# Nanobody design against a Bacillota nucleotidyltransferase domain-containing protein

Target sequence: MVRSFAEAAAVIRTTVMDKYPQVSRAFIFGSFADGVQTADSDLDVLIETRVAMGLSFLSLIQDIERAAGLVVDVITTRQALELESKFGYEITKKARIVYERAED

Starting nanobody, numbered sequentially like the target: EVQLVESGGGLVQPGGSLRLSCAASGGTGRTLVMGWFRQAPGKEREFVAAIFVRAGSTAYADSVKGRFTISADNSKNTAYLQMNSLKPEDTAVYYCAKVDRGMRTDWGQGTLVTVSS

Predicted structure:
């Protein structure tokens, strides 16, 4: 079970790098990004995609959950912006980058 | 077919507390966020609080920070708003909102909260 930001970041990088080429950048937000996570905390992941994830979105969530050993929620940057507009969230400002795909 | 039913509103004196509940039923989309908005007479509807129902990340309007706490029980499809240190300015109809992963928003009918001596 992942318990730290560093462990969460490693799981996300490993999961995304080879299996999810659609993902250009990945970030952690929420309690893990703020350093206030507990044993009961879920992991919040923000992704930027080059193309639509389609069905790969559900498999990404499942793969990270299996590797991290805790409940994970994943949202896209587009979803984050809509939520910030509707609800006053500050997701993108507070998100901490954990993966960036190299340009070809 | 989505129904959101708010409860817990009423009349309370300044400084008092109320807890609002919003129970969601119906619909096929997975819920991403639940939240509360309010509308006072003659004013536009304004954001109050929101929560990611799985991950627990919250947001609050500046006017309610430190006084209101939002929570969710995902197993009951229910969100709660604990309102403490209530002021006359908090008088409004409080509406529950639910956003699914497709970003479709559903609204409740509203519950009246009156803060008065």
């Amino acid at each position: 079970m992942v318990r730290s930001f560093a462990e969460a970041a490693a799981v996300i990088r490993t999961t995304v790098m080879d299996k999810y080429p659609q993902v250009s950048r990945a970030f952690i937000f929420g309690s893990f990004a703020d350093g206030v996570q507990t044993a009961d905390s879920d992991l919040d992941v923000l992704i930027e995609t080059r193309v639509a994830m389609g069905l790969s979105f559900l498999s990404l969530i499942q793969d990270i959950e299996r590797a991290a050993g805790l409940v994970v929620d994943v949202i896209t940057t587009r979803q984050a912006l809509e939520l910030e507009s509707k609800f006053g969230y500050e997701i993108t400002k507070k998100a901490r980058i954990v993966y960036e795909r190299a340009e070809d | 077919e989505v129904q959101l039913v708010e409860s817990g509103g009423g009349l309370v004196q300044p400084g008092g507390s109320l807890r609002l509940s919003c129970a969601a039923s119906g619909g096929t989309g997975r819920t991403l966020v639940m939240g509360w908005f309010r509308q006072a007479p003659g004013k536009e509807r304004e954001f109050v609080a929101a929560i990611f129902v799985r991950a627990g990340s919250t947001a609050y309007a500046d006017s309610v920070k430190g006084r209101f706490t939002i929570s969710a029980d995902n197993s009951k499809n229910t969100a709660y708003l604990q309102m403490n240190s209530l002021k006359p300015e908090d008088t409004a109809v409080y509406y529950c909102a639910k956003v699914d992963r497709g970003m479709r928003t559903d609204w409740g009918q509203g519950t009246l909260v009156t803060v008065s001596s």

None of these binders has been made or tested, and all structures and binding effects are predictions.

## Arg54 to Lys

The predicted effect of mutating Arg54 to Lys, judged against the starting design, is a reduction in binding. This CDR2 arginine forms a salt bridge with target Glu65 and a hydrogen bond to the backbone of target Val72. The variant has no reliable pose, so its contacts are unknown. Lysine keeps the charge but is shorter, which may matter in this setting. The starting design remains the baseline.

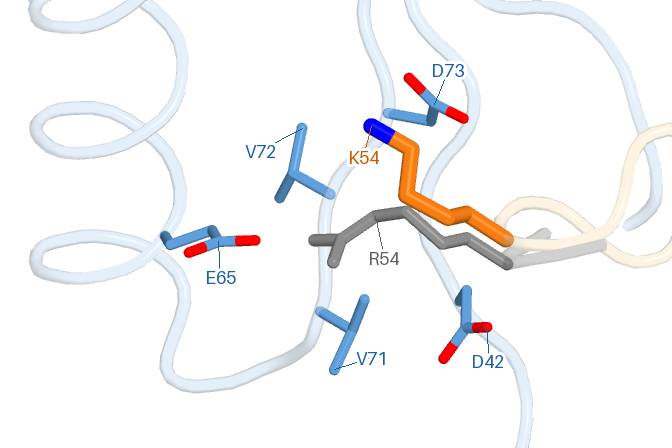
Arg54 to Lys, overlaid on the earlier pose near target Glu65 and Val72, with the old side chain gray, the new one orange and target residues blue. Dashes in these pictures mark polar contacts in a single prediction; the text counts only contacts that most of the models share.

## Val99 to Met

If Val99 becomes Met, the complex is predicted to form more readily. In CDR3, valine touches only target Phe87, whereas methionine also reaches Glu82 and Leu83 on the adjoining helix. Framework Phe37 gains contact with target Lys86. The longer, flexible side chain probably fills this space well enough to offset losses elsewhere, including the hydrogen bond from binder Ser57 to target Asp44. Met99 joins the baseline.

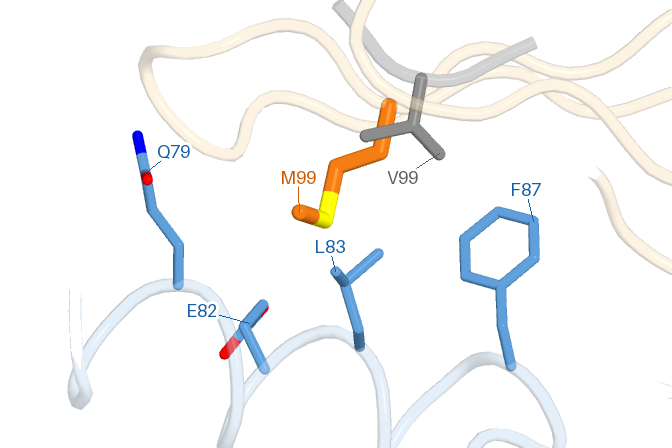
Val99 to Met beside target Glu82, Leu83 and Phe87.

## Leu32 to Met and Ser57 to Asp

Introducing Leu32 to Met and Ser57 to Asp together should make binding much weaker. In the baseline, Leu32 of CDR1 rests against target Ile75, and Ser57 of CDR2 makes a backbone hydrogen bond to target Tyr89. No dependable pose emerges for the variant. Repulsion between the new aspartate and target Asp44 is plausible, but the mutations cannot be judged separately. Neither is kept.

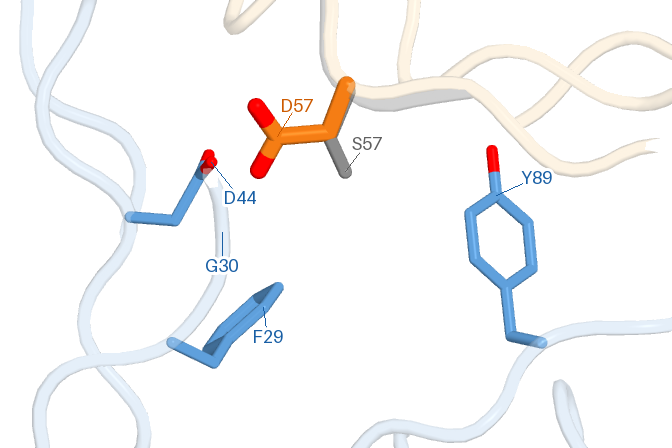
Ser57 to Asp, overlaid on the earlier pose near target Asp44 and Tyr89.

## Ser57 to Ile

Ser57 to Ile brings a large predicted loss in complex formation. Serine's link to target Tyr89 runs through its backbone, which isoleucine could in principle preserve, yet the variant cannot be placed with confidence. Branching so close to the main chain may crowd that bond. Serine stays.

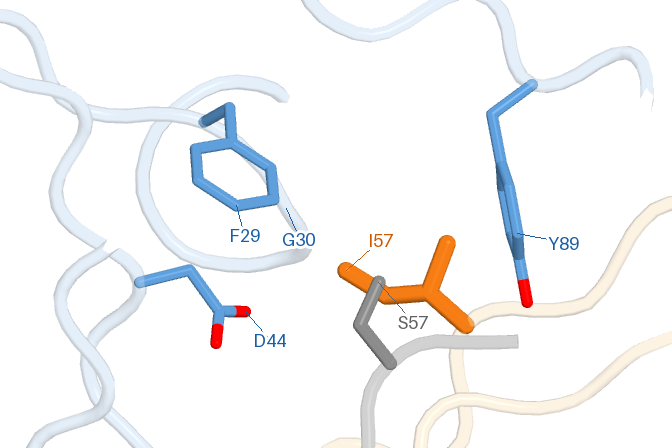
Ser57 to Ile near target Phe29, Gly30, Asp44 and Tyr89.

## Ser57 to Tyr

For Ser57 to Tyr, the predicted effect on binding is an improvement over the baseline. Tyrosine retains the backbone bond and adds packing against target Phe29, Gly30, Asp44 and Tyr89, although binder Phe52 loses touch with target Ile91. A flat ring with a polar tip seems to suit this partly aromatic, partly polar patch. Tyr57 is carried forward.

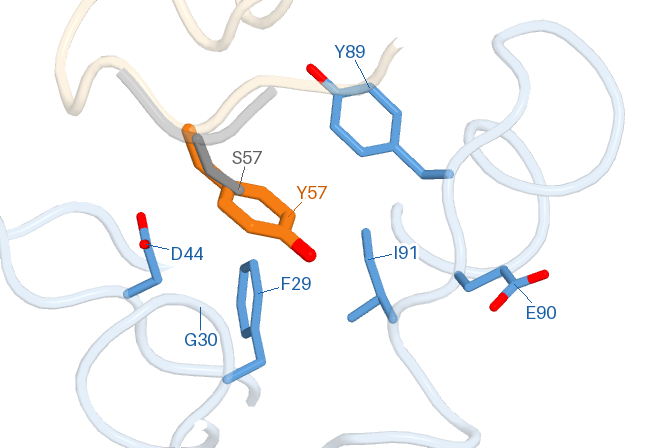
Ser57 to Tyr among target Phe29, Gly30, Asp44 and Tyr89.

## Gly35 to Val and Ala55 to Tyr

With Gly35 changed to Val and Ala55 to Tyr, the complex is expected to form far less readily. Gly35 in CDR1 only grazes target Phe87, and valine makes no consistent target contact. Ala55 in CDR2 sits against target Asp42, while tyrosine meets Phe29, Asp73, Ile75 and Leu83 and hydrogen-bonds to Asp44.

These contacts belong to a different pose, and much of that surface is where binder Phe52 normally lies. Either added bulk could be displacing the nanobody, and both mutations are dropped.

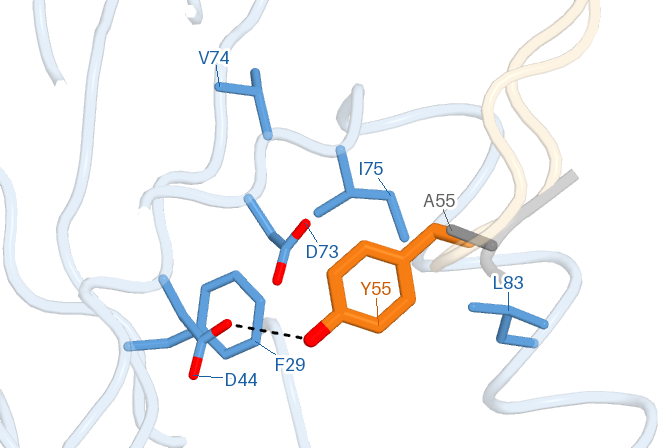
Ala55 to Tyr near target Phe29, Asp44, Asp73, Ile75 and Leu83, with the old binder overlaid on the new pose.

## Arg54 to Leu

Changing Arg54 to Leu should weaken binding greatly. Arginine here pairs with target Glu65, bonds to the Val72 backbone and lies against Asp73. Leucine's side chain can supply neither charge nor hydrogen bonds, a likely reason the variant finds no convincing pose on this acidic patch. The baseline stands.

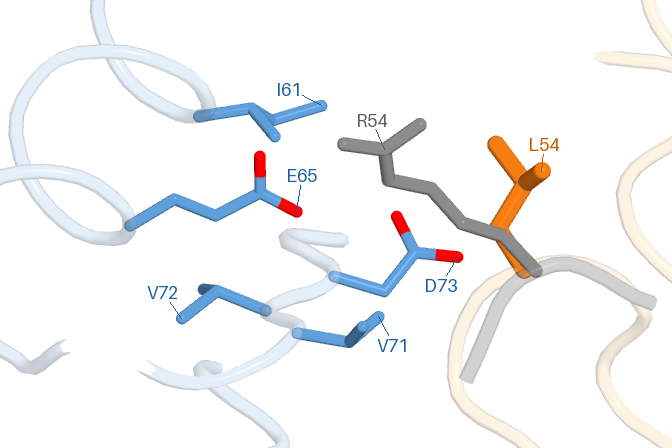
Arg54 to Leu, overlaid on the earlier pose near target Glu65, Val72 and Asp73.

## Ala97 to Arg

The modelled consequence of Ala97 to Arg is a large loss in complex formation. This alanine, at the start of CDR3, nestles against target Phe87. The variant's pose is uncertain, but a long, charged side chain probably fits poorly around that ring, especially with target Lys86 nearby. Alanine is retained.

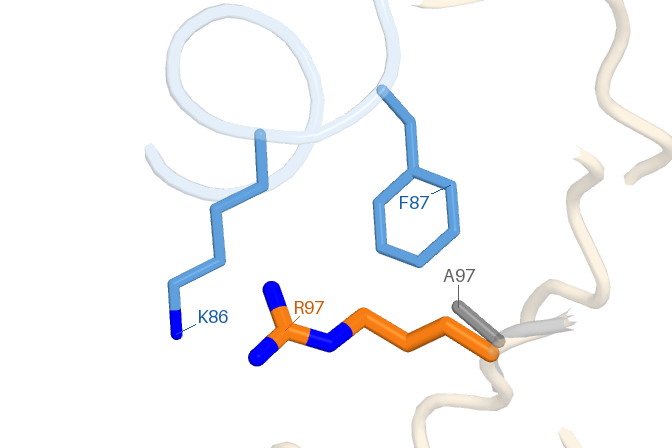
Ala97 to Arg, overlaid on the earlier pose beside target Lys86 and Phe87.

## Arg101 to Tyr

The effect of Arg101 to Tyr on predicted binding is roughly neutral. The CDR3 arginine forms a salt bridge with target Asp73 and a hydrogen bond to the backbone of target Val74. Tyrosine instead hydrogen-bonds to Asp73 and leans on target Phe57, while the backbone bond to target Gln79 survives. The even trade suggests that positive charge is dispensable here. The baseline keeps arginine.

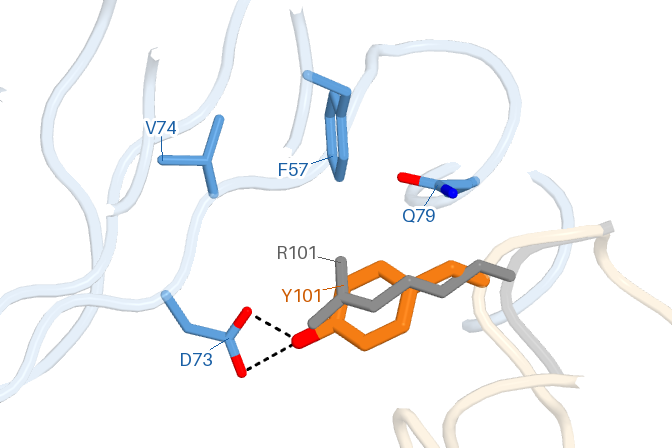
Arg101 to Tyr near target Phe57, Asp73, Val74 and Gln79.

## Phe52 to Ile

If Phe52 is replaced by Ile, the complex should form less readily. This CDR2 ring spans target Phe29, Ile75, Leu83 and Tyr89. Isoleucine keeps Leu83, Tyr89 and the backbone bond to Tyr89 but no longer reaches Phe29 or Ile75, and binder Leu32 shifts from target Ile75 to Leu83. The pocket appears to need breadth as well as hydrophobicity, so phenylalanine stays.

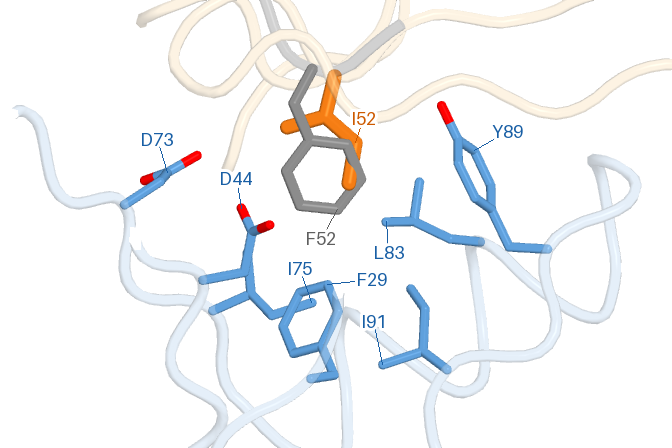
Phe52 to Ile among target Phe29, Ile75, Leu83 and Tyr89.

## Arg54 to Lys and Tyr57 to Met

Combining Arg54 to Lys with Tyr57 to Met should make binding far weaker. Lysine touches target Asp42 in place of arginine's bonds to Glu65 and Val72. Methionine keeps target Phe29 and Tyr89 and adds Ile91, but gives up Gly30, Asp44 and the backbone bond to Tyr89. Binder Thr105 also loses target Lys86 and Phe87. The disruption is widespread and cannot be assigned to either mutation. The pair is discarded.

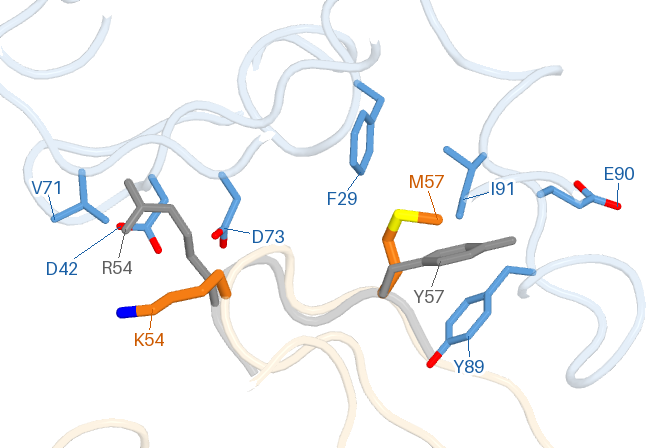
Arg54 to Lys and Tyr57 to Met near target Phe29, Asp42 and Tyr89, with the old binder overlaid on the new pose.

## Phe52 to Asp

Phe52 to Asp carries a large predicted cost to complex formation. No trustworthy pose remains. Aspartate would put a small, charged group in the hydrophobic pocket of target Phe29, Ile75, Leu83 and Tyr89, close to acidic Asp44 and Asp73. That probably explains why it fares worse than isoleucine, and the baseline is unchanged.

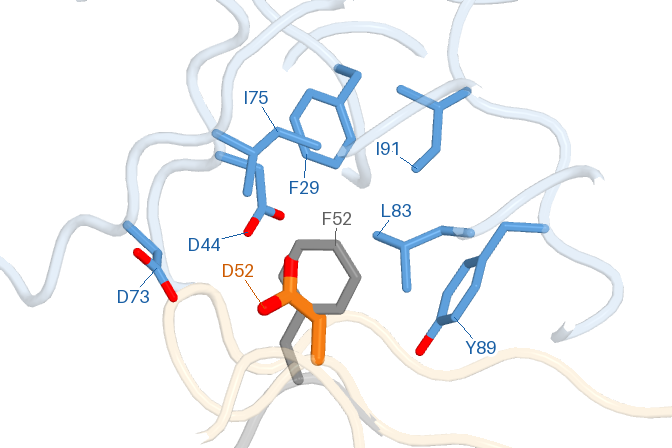
Phe52 to Asp, overlaid on the earlier pose near target Phe29, Ile75, Leu83 and Tyr89.

## Thr105 to Asp

Judged against the baseline, the predicted effect of Thr105 to Asp is a large reduction in binding. This CDR3 threonine hydrogen-bonds to target Lys86 and touches Phe87. Aspartate gains a salt bridge with Lys86 but loses Phe87, and binder Arg54 loses contact with target Asp73. The new ion pair may not repay the cost of stripping water from a carboxylate, though the contacts hardly explain so large a drop. Threonine stays.

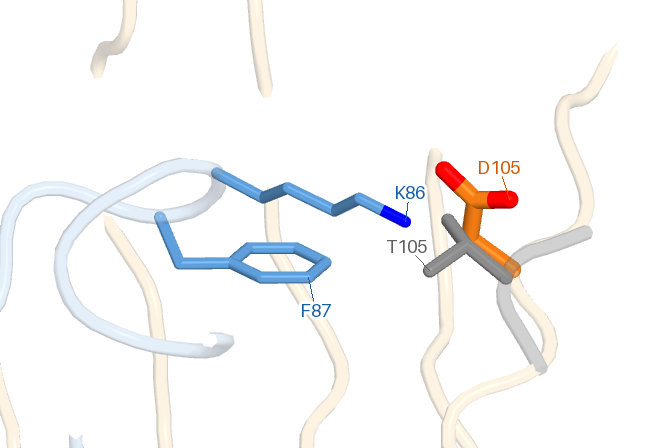
Thr105 to Asp beside target Lys86 and Phe87.

## Ala55 to Gly

When Ala55 becomes Gly, the complex is expected to form more readily. Alanine's contact with target Asp42 gives way to a backbone hydrogen bond with target Asp73. Without the methyl group, CDR2 can probably bend or approach closely enough to make that bond. Gly55 enters the baseline.

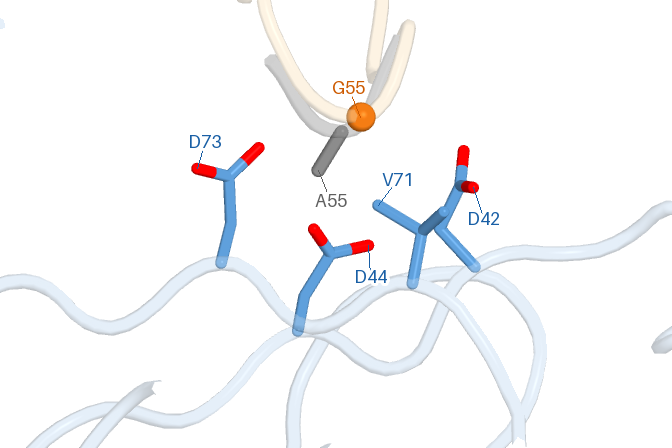
Ala55 to Gly near target Asp42 and Asp73.

## Thr58 to Trp

Mutating Thr58 to Trp should make binding much weaker. Both residues merely brush target Tyr89, so the contacts do not explain the result. The bulky ring may disturb CDR2 itself. The mutation is not adopted.

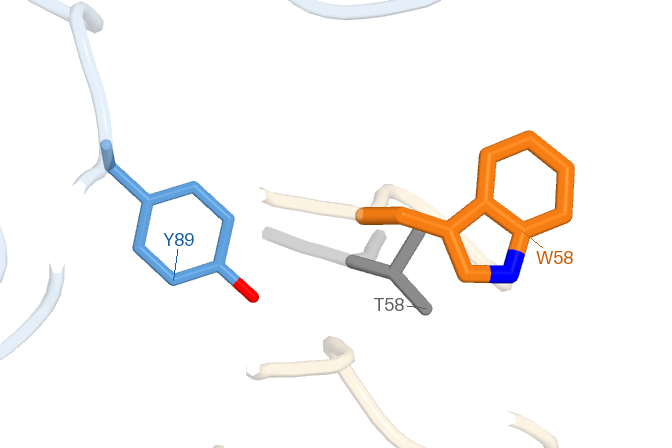
Thr58 to Trp beside target Tyr89.

## Arg54 to Lys and Arg101 to Ser

Together, Arg54 to Lys and Arg101 to Ser yield a predicted gain in complex formation. Lysine preserves the salt bridge to target Glu65, the bond to the Val72 backbone and the contact with Asp73, and it adds Val71. Serine relinquishes target Phe57, Asp73 and Val74, keeping only the backbone bond to Gln79.

Lys54 appears in two earlier variants that fare worse, so its value seems to depend on its surroundings, which now include Gly55 and Ser101. Neither mutation can be credited alone, and both join the baseline.

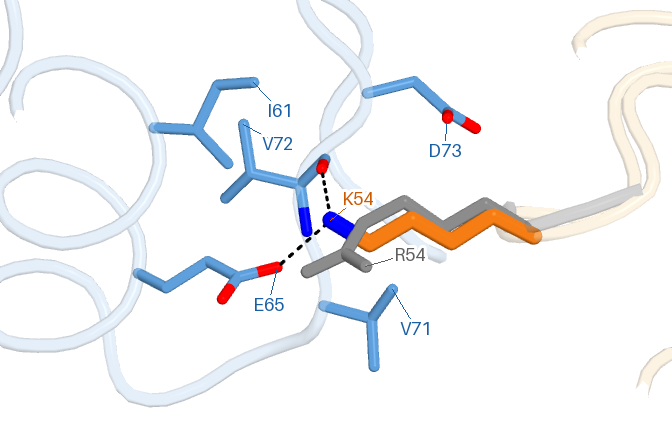
Arg54 to Lys near target Glu65, Val71, Val72 and Asp73.

## Leu32 to Phe

The computed effect of Leu32 to Phe on binding is a large reduction. Phenylalanine keeps leucine's contact with target Ile75 and adds Leu83. However, binder Val33 loses target Tyr89, and binder Phe37 loses target Lys86. The larger ring may wedge neighboring parts of the interface apart. Leucine is kept.

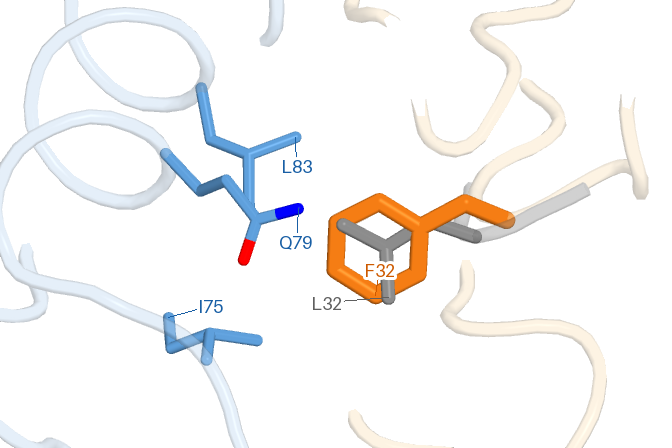
Leu32 to Phe beside target Ile75, Gln79 and Leu83.

## The resulting design

The best design carries Lys54, Gly55, Tyr57, Met99 and Ser101. It has a confidently modelled interface and is predicted to bind far better than the starting nanobody.

Final sequence: EVQLVESGGGLVQPGGSLRLSCAASGGTGRTLVMGWFRQAPGKEREFVAAIFVKGGYTAYADSVKGRFTISADNSKNTAYLQMNSLKPEDTAVYYCAKMDSGMRTDWGQGTLVTVSS

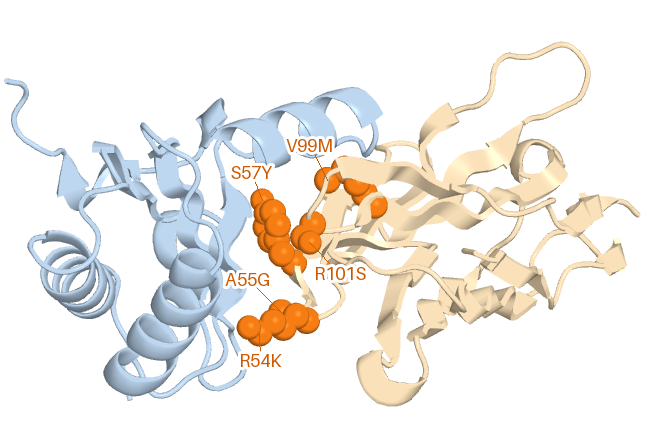
The whole final complex, with the target pale blue, the binder pale orange and side chains that differ from the start as orange spheres.

## What this target wants

The predictions favor a close fit around the target's Phe87 to Tyr89 loop. Binder Val33, Phe37, Phe47, Ala50, Ala97, Met99 and Thr105 surround Phe87, while the backbone at binder positions 50, 51, 52 and 57 hydrogen-bonds to Tyr89.

In CDR2, they favor a broad hydrophobic ring at 52, tyrosine at 57 and glycine at 55. Position 54 wants a positive side chain facing target Glu65, with lysine working only in some settings. In CDR3, position 99 benefits from a long, flexible hydrophobic residue that reaches target Leu83. Position 101 is permissive, with its backbone bond to target Gln79 persisting across arginine, tyrosine and serine.

The predictions disfavor larger side chains at binder positions 32 and 58, arginine at 97, aspartate at 52 or 105, leucine at 54 and isoleucine at 52 or 57. An added contact or salt bridge is no assurance of better predicted binding, particularly when neighboring contacts are lost with it.